# An antibody Fv against the helical face of HypA

The binder covers a largely helical surface of HypA, a hydrogenase maturation factor from Thermoanaerobacterales. One stretch, near the N terminus, mixes polar and aliphatic side chains. The other presents aromatic and aliphatic residues beside acidic ones, then runs into a loop.

Target sequence: MHELSVTESIVNMVLNETKKRDIKKVTKINLVLGELTGFEEDSIKFYFDILSENTPLYGAVLNFKKIKAEFKCRKCGMIYNRSNFTFKCPNCGESGVLIEKGKELYIDSIDVE

Starting antibody variable domains (Fv): VH: QVQLVQSGAEVKKPGSSVKVSCKASGGSISRDFISWVRQAPGQGLEWMGWIIPKKSHTNYAQKFQGRVIITADESSNTAYMELNSLKSEDTAVYYCAKLAFIYPYEGQVRLDKALDIWGQGTMVTVSS VL: DIVLTQTPLSLPVSLGDQASISCRSSQSLVDYLGNILLHWYLQKPGQSPKLLIYKVSNRYSGVPDRFSGSGSGTDFTLKISRVEAEDLGVYFCSQVDEDVRVTFGAGTKLELK

A model of the two together, with the target as the first chain:
């Protein structure tokens, strides 16, 4: 897993916004995190603390919203979320394909002073 | 600027262990990546692993997994590399090096991840 | 595992010559952020390695402008426009992955004819 690289991307994106808007201090970063990324929140928080030192982001709280993956059944076309124990379509039992949701990592919003 | 000073040369017997120290001055290394790199006589550079001293978060090269232990003491601003079960092939100069974080604060946080500050090296000789 | 192949392994020169050193990667070095974390080091006899070039083409502080780096994808080059005596030694290319794991090339010895 690439939590360091992902956290670096988050820090850079927020810093770009602080520059554009002349923001001097960020207090919270609201993140959307897909269930299929496999990223651990604690690892992202650890790397954020390291990477944000000496920036307007230092001390900002990371808040995560989890997003469930969406699958489309290869046979019947039903769109569904996976269960705890299977990726099979709940309608027909065939395998699905991941379509969009569940791999996200993006910034929803930031709180500033 | 941070400076890294390593412990002195060591002569070891096969099967023993060595622990090399890397003391930083001119700044804290608590939040830095401190890497260990070795160089056998007449050979190239071989990365062994890194530590972030804060919370002792580590990553080891596969070749050394199970034999190398990298630690740090924040209060003394010192990182350590311990290599166990020494063989004659482990005869090398061992370097510690610090990852460069470049913060052009007028812009983006830049993680160039190059090793910009190196210790002087520690010769470890393993002989029977 | 990423392999870096340097050519040549030995490069005899006369002072004032142009020198060119190649580093080829077994796979693309473009990371998630679009960065290419390929670096060049010089190790003079009896000394620790010193950073010369970071991220393909950026000269580190104090590095003379006769040193230049270029490349993309898997092929990278270090050039010295006019070799001076102080440039003699072994040049290493290096890559850093998204977990900050480091790989070095085997080195190129720049030496007098």

Binder residues carry H: or L: for the heavy or light chain, and target residues have no prefix. Numbering is sequential along each chain rather than following an antibody scheme. All structures and binding effects here are computed and would need confirming by experiment.

Initially, CDR-H2 lies against F46 and Y47, H:F33 touches L4, and CDR-H3 reaches E8, V11, L15 and L51. Salt bridges join H:R31 to D49 and E53, H:K54 to D49, and H:K113 to E8. The light chain meets H2, S5 and E8. Each step mutates the parent sequence, meaning the best design so far.

## Step 1: H:F33L + H:L111K

Built from the parent sequence, H:F33L + H:L111K is predicted to be the weaker binder. H:F33 in CDR-H1 rests on L4, and H:L111 in CDR-H3 on E8 and L51. The variant has no reliable pose. A smaller side chain beside L4 or a charge beside L51 could each spoil nonpolar packing.

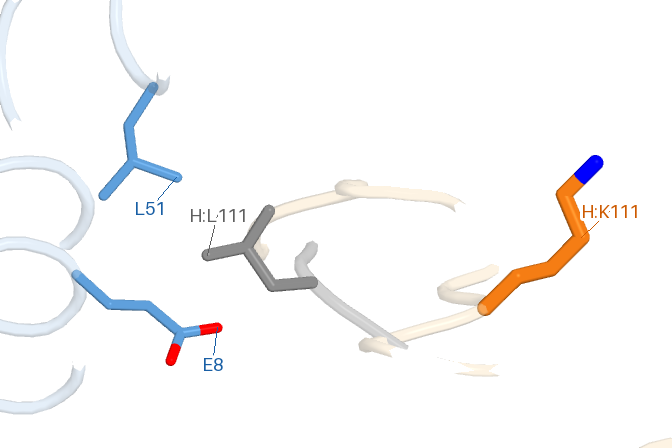
H:L111K near E8 and L51, overlaid on the parent's pose, with the old side chain gray, the new one orange and target residues blue. Only one of the repeated predictions is pictured each time, with dashes for its possible hydrogen bonds; the text follows the consensus of the predictions, so the two can differ.

## Step 2: H:F101I + H:Q108S + H:R110V + L:E98D

The predicted affinity of H:F101I + H:Q108S + H:R110V + L:E98D comes out about even with the parent's. The three CDR-H3 positions make little or no contact before or after, which may explain the tolerance. In CDR-L3, aspartate keeps the hydrogen bond to H2 and adds one to S5, while L:Y32 picks up V6. The parent stays.

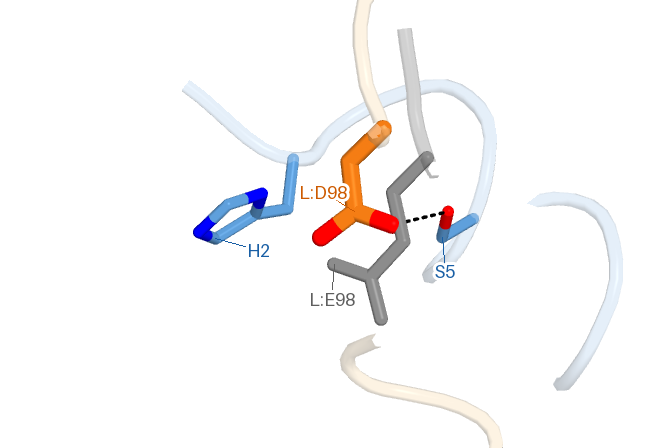
L:E98D beside H2 and S5.

## Step 3: H:V109T + L:L33T

The H:V109T + L:L33T mutant should bind more avidly than the parent. H:V109 had touched V11, N12 and L15, and L:L33 in CDR-L1 had touched E8, yet neither threonine makes a lasting contact. The pose shifts: H:Y103 takes over V11 and L15, H:I52 gains I50, and H:L111 leaves L51. The benefit may lie in this repacking. Both mutations are carried forward.

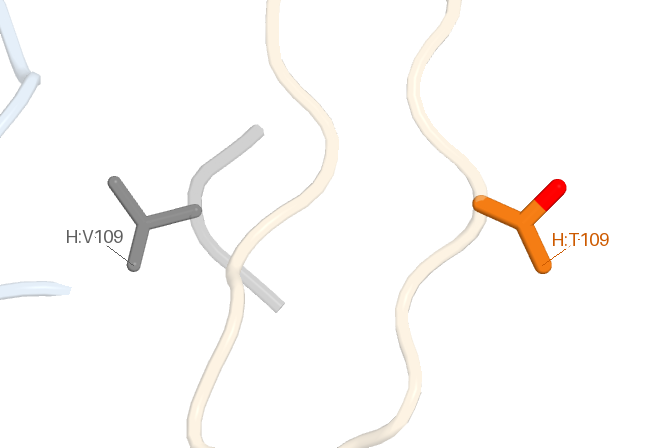
H:V109T, with the old binder overlaid on the new pose and no target residue close enough to draw.

## Step 4: H:I52K + L:Y32G

H:I52K + L:Y32G is computed to be strongly unfavorable for binding. H:I52 in CDR-H2 sits against F46 and I50, while L:Y32 touches S9 and hydrogen-bonds to its backbone. No dependable pose remains. Lysine plausibly puts a charge on a hydrophobic patch, and glycine removes the tyrosine side chain altogether.

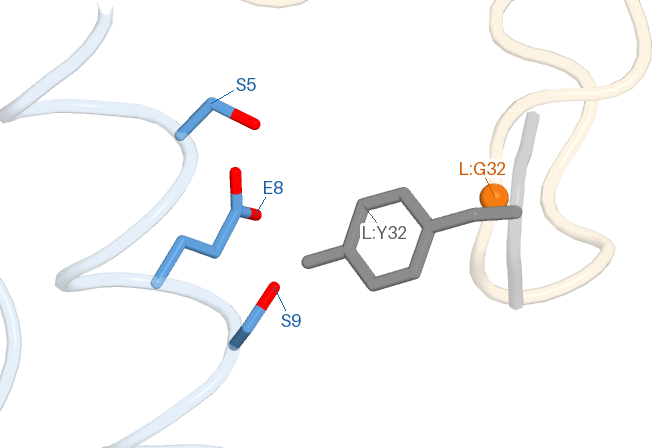
L:Y32G near S5, E8 and S9, overlaid on the parent's pose.

## Step 5: H:R31P + H:I52M + H:P104Y + H:Y105N

With H:R31P + H:I52M + H:P104Y + H:Y105N, the predicted complex is far looser than the parent's. Its pose is uncertain. Proline cannot make H:R31's salt bridges to D49 and E53, methionine reshapes the contact with F46 and I50, and asparagine removes the ring lying on T55 and P56. H:P104 only grazes K19, but moving prolines may distort both loops.

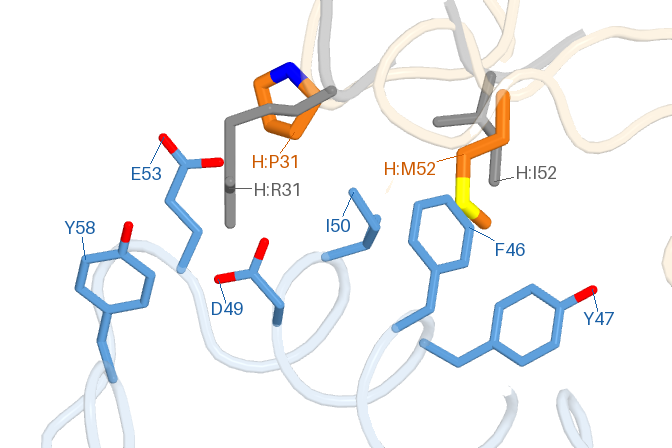
H:R31P and H:I52M near F46, Y47, D49, I50 and E53, overlaid on the parent's pose.

## Step 6: H:H57I + L:Y32K + L:L37N + L:E98Q

The H:H57I + L:Y32K + L:L37N + L:E98Q variant is modelled as a stronger binder than its parent. Isoleucine keeps F46 but gives up Y47, and glutamine keeps S5 but loses H2. L:K32 leaves S9 and just brushes M1, while L:37 stays off the target.

The pose moves, bringing H:L111 onto L15 and breaking the salt bridge from H:K54 to D49. Better hydrophobic packing may outweigh the lost polar bonds, though no single mutation can take credit. All four are kept.

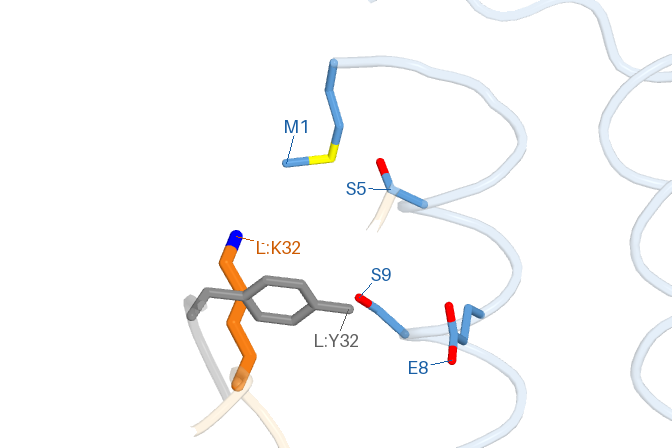
L:Y32K with M1, S5, E8 and S9.

## Step 7: H:F101Y + H:T109Y + H:L111Y + L:D31N

In predicted affinity, H:F101Y + H:T109Y + H:L111Y + L:D31N falls far behind the parent. H:F101 now contacts L51, and H:L111 contacts V11 and L15, whereas H:T109 and L:D31 have no regular partner. The variant finds no convincing pose, perhaps because the tyrosines crowd CDR-H3 and bring hydroxyls against aliphatic side chains.

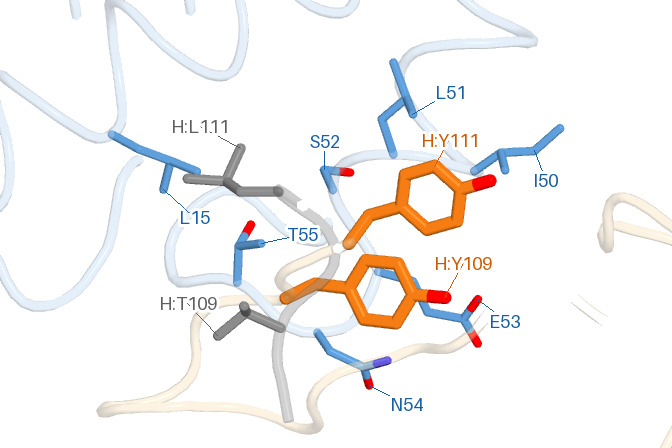
H:L111Y and H:T109Y near L15, I50, L51 and T55, overlaid on the parent's pose.

## Step 8: H:P104M + L:T33A

The H:P104M + L:T33A mutant should bind much less avidly than the parent. In the current pose, L:T33 hydrogen-bonds to N12. Alanine lacks the hydroxyl and scarcely reaches that residue. Neither side chain at H:104 holds a target contact, although losing proline could loosen CDR-H3.

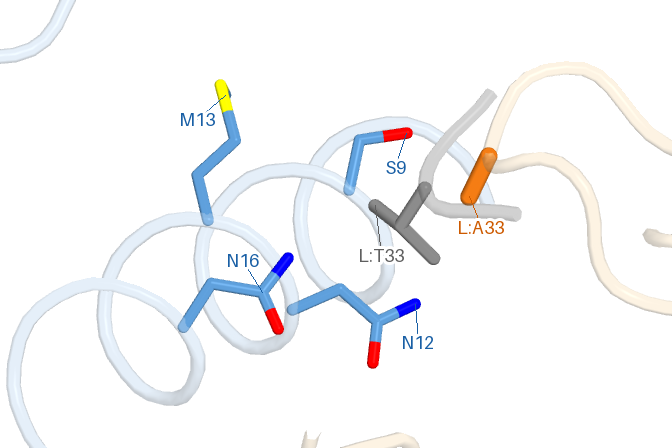
L:T33A with S9, N12, M13 and N16.

## Step 9: H:K54V + H:G107D

H:K54V + H:G107D is predicted to favor binding. H:K54, already without its salt bridge, lies against F46, and valine keeps that contact with no charge to accommodate. H:107 stays clear of the target, but nearby H:T109 gains a backbone-to-backbone hydrogen bond with N16, suggesting a subtle loop adjustment. This variant becomes the parent sequence.

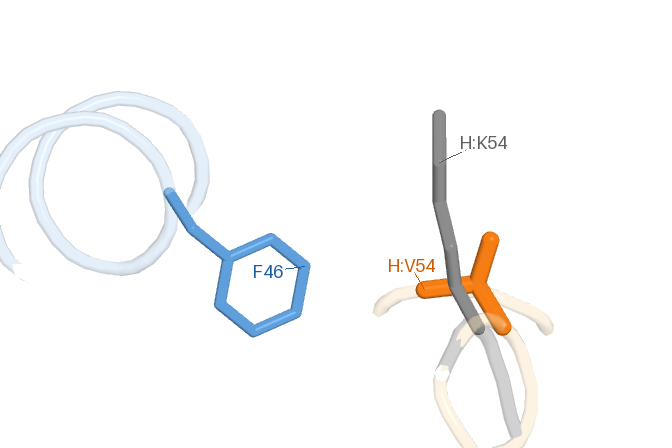
H:K54V beside F46.

## Step 10: H:F33I + H:I57T

The complex bearing H:F33I + H:I57T is expected to be much looser than the parent's. No pose is well supported. Isoleucine removes the aromatic ring from L4, and threonine offers F46 less hydrocarbon than H:I57 does. Either change could weaken the packing.

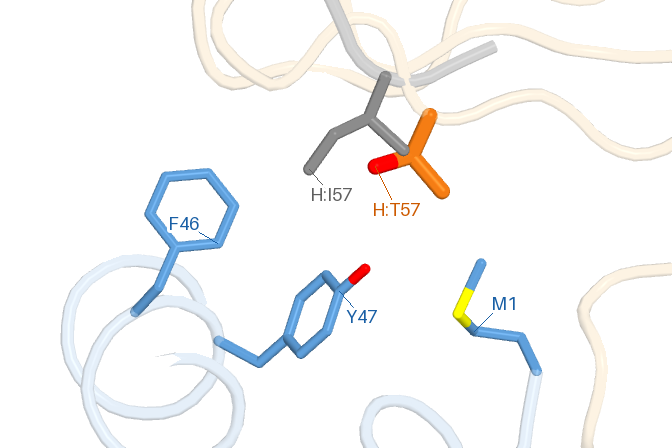
H:I57T with M1, F46 and Y47.

## Step 11: H:R31K + H:N59D + H:T109V + H:K113G

Made from the same parent, H:R31K + H:N59D + H:T109V + H:K113G is by far the weaker binder in the prediction. In the parent, H:R31 touches I50, H:N59 grazes M1, and H:T109 meets N16 and K19. The variant's pose is unresolved. Glycine necessarily removes H:K113's salt bridge to E8, a plausible but unisolated cause.

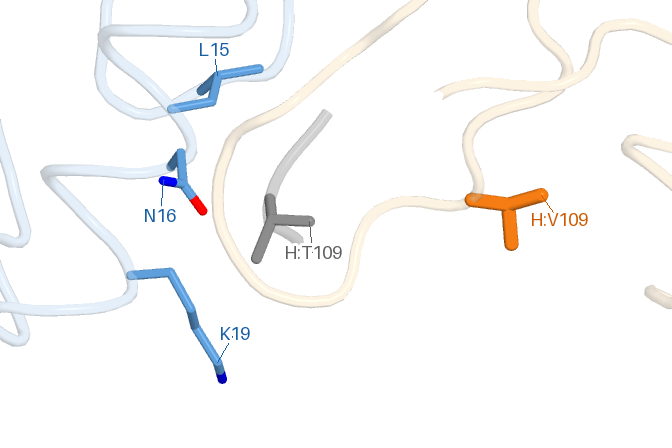
H:T109V near L15, N16 and K19, overlaid on the parent's pose.

## Step 12: H:I52H + H:I57D

The computed affinity of H:I52H + H:I57D trails the parent's by a wide margin. Both isoleucines lie against F46, and their replacements yield no trustworthy pose. A polar ring and a carboxylate probably pay for shedding water there without finding compensating partners.

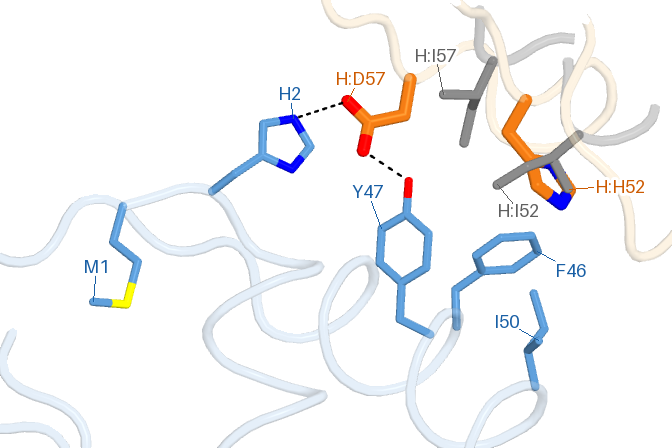
H:I52H and H:I57D with M1, H2, F46, Y47 and I50.

## Step 13: H:F33L + H:K55Y

The H:F33L + H:K55Y mutant should bind far less avidly than the parent. It cannot be placed with confidence. Tyrosine may be too bulky where H:K55 leans on F46. Every replacement of H:F33 has also accompanied a lost pose, which suggests that its ring matters at L4, though it never changes alone.

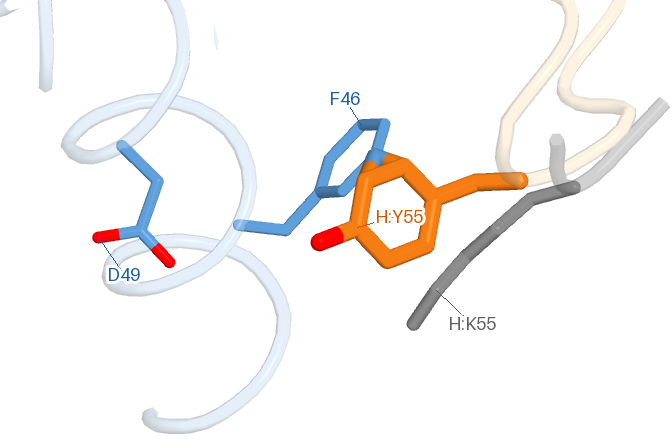
H:K55Y with F46 and D49.

## Step 14: H:T109V + L:Q98E

H:T109V + L:Q98E is modelled as unfavorable for binding. Both mutations restore starting residues. Valine still touches N16 and K19, but the backbone hydrogen bond disappears. Side chains do not form that bond, so the effect is presumably indirect. Glutamate still contacts S5, while adding negative charge near a helix that carries E8.

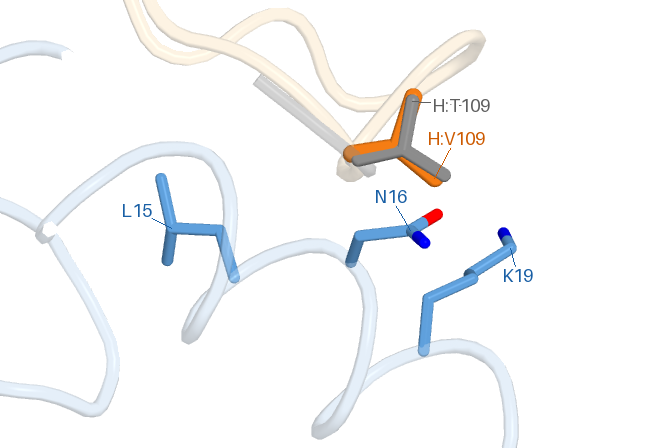
H:T109V with L15, N16 and K19.

## Step 15: H:T109P + H:L111E + L:T33L + L:Q98E

The modelled complex with H:T109P + H:L111E + L:T33L + L:Q98E is much looser than the parent's. The pose shifts, and proline loses N16 and K19. H:E111 abandons V11, L15, L51 and a backbone hydrogen bond to N12, as one might expect of a charge in a hydrophobic site. L:L33 touches E8, S9 and N12 but loses threonine's hydrogen bond. A new one from L:E98 to S5 evidently cannot compensate.

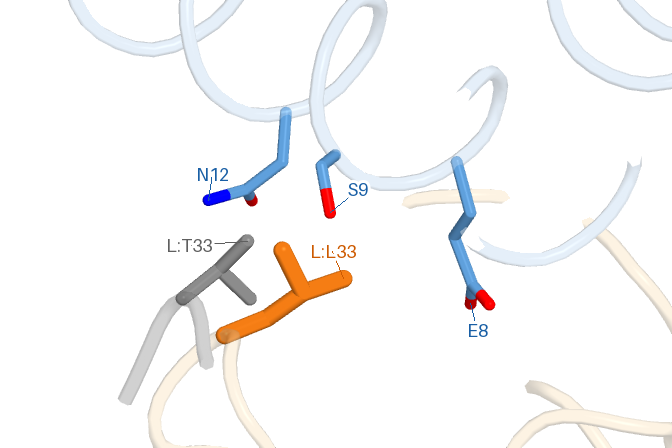
L:T33L with E8, S9 and N12.

## Step 16: H:W50H + H:F101D

Against the parent, H:W50H + H:F101D is predicted to be much the weaker binder. H:W50 covers M1 and H:F101 covers L51, and no credible pose survives their replacement. Both mutations shrink a hydrophobic side chain and add polarity. Isoleucine was tolerated at H:101 in step 2, but that position then had no steady contact.

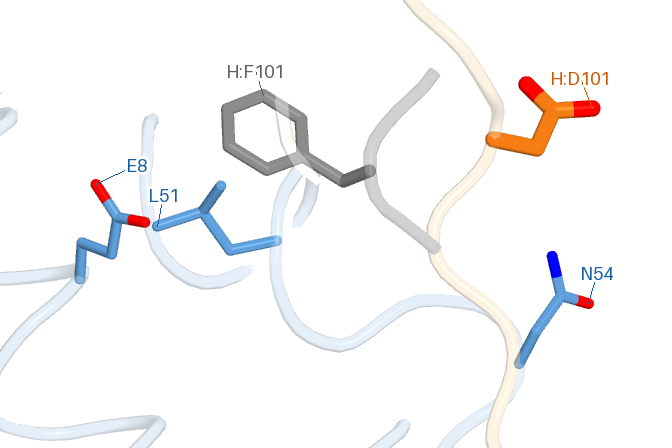
H:F101D near E8, L51 and N54, overlaid on the parent's pose.

## What this target wants from a binder

The best design is the step 9 variant, which carries H:K54V + H:H57I + H:G107D + H:V109T + L:Y32K + L:L33T + L:L37N + L:E98Q. It is predicted to bind far better than the start, with moderate confidence in its interface.

Final sequence: VH: QVQLVQSGAEVKKPGSSVKVSCKASGGSISRDFISWVRQAPGQGLEWMGWIIPVKSITNYAQKFQGRVIITADESSNTAYMELNSLKSEDTAVYYCAKLAFIYPYEDQTRLDKALDIWGQGTMVTVSS VL: DIVLTQTPLSLPVSLGDQASISCRSSQSLVDKTGNINLHWYLQKPGQSPKLLIYKVSNRYSGVPDRFSGSGSGTDFTLKISRVEAEDLGVYFCSQVDQDVRVTFGAGTKLELK

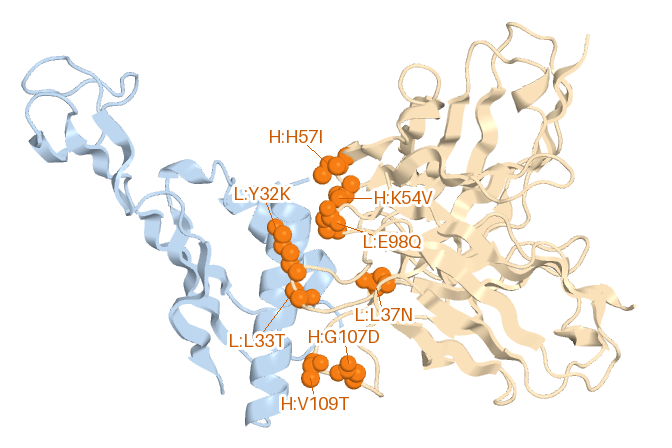
The final complex, with the target pale blue, the binder pale orange and side chains that differ from the start as orange spheres.

Because every step combines mutations, preferences at single positions are inferences. The predictions favor aliphatic packing around F46, from H:I52, H:V54 and H:I57, with H:K55 alongside. They favor keeping the aromatics H:F33 on L4, H:W50 on M1, H:F101 on L51, and H:Y103 on L15, T55 and P56. Leucine suits H:111, against V11, L15 and L51.

Along the N-terminal helix, the predictions favor small or matched polar partners: L:T33 for N12, H:T109 at N16, neutral L:Q98 at S5, and positive H:K113 for E8. L:D31 remains close to E8, a possible repulsion. The changes to avoid are added charge at H:52, H:57, H:101 or H:111, smaller side chains at H:33, and loss of the L:T33 hydroxyl or the loop proline H:P104.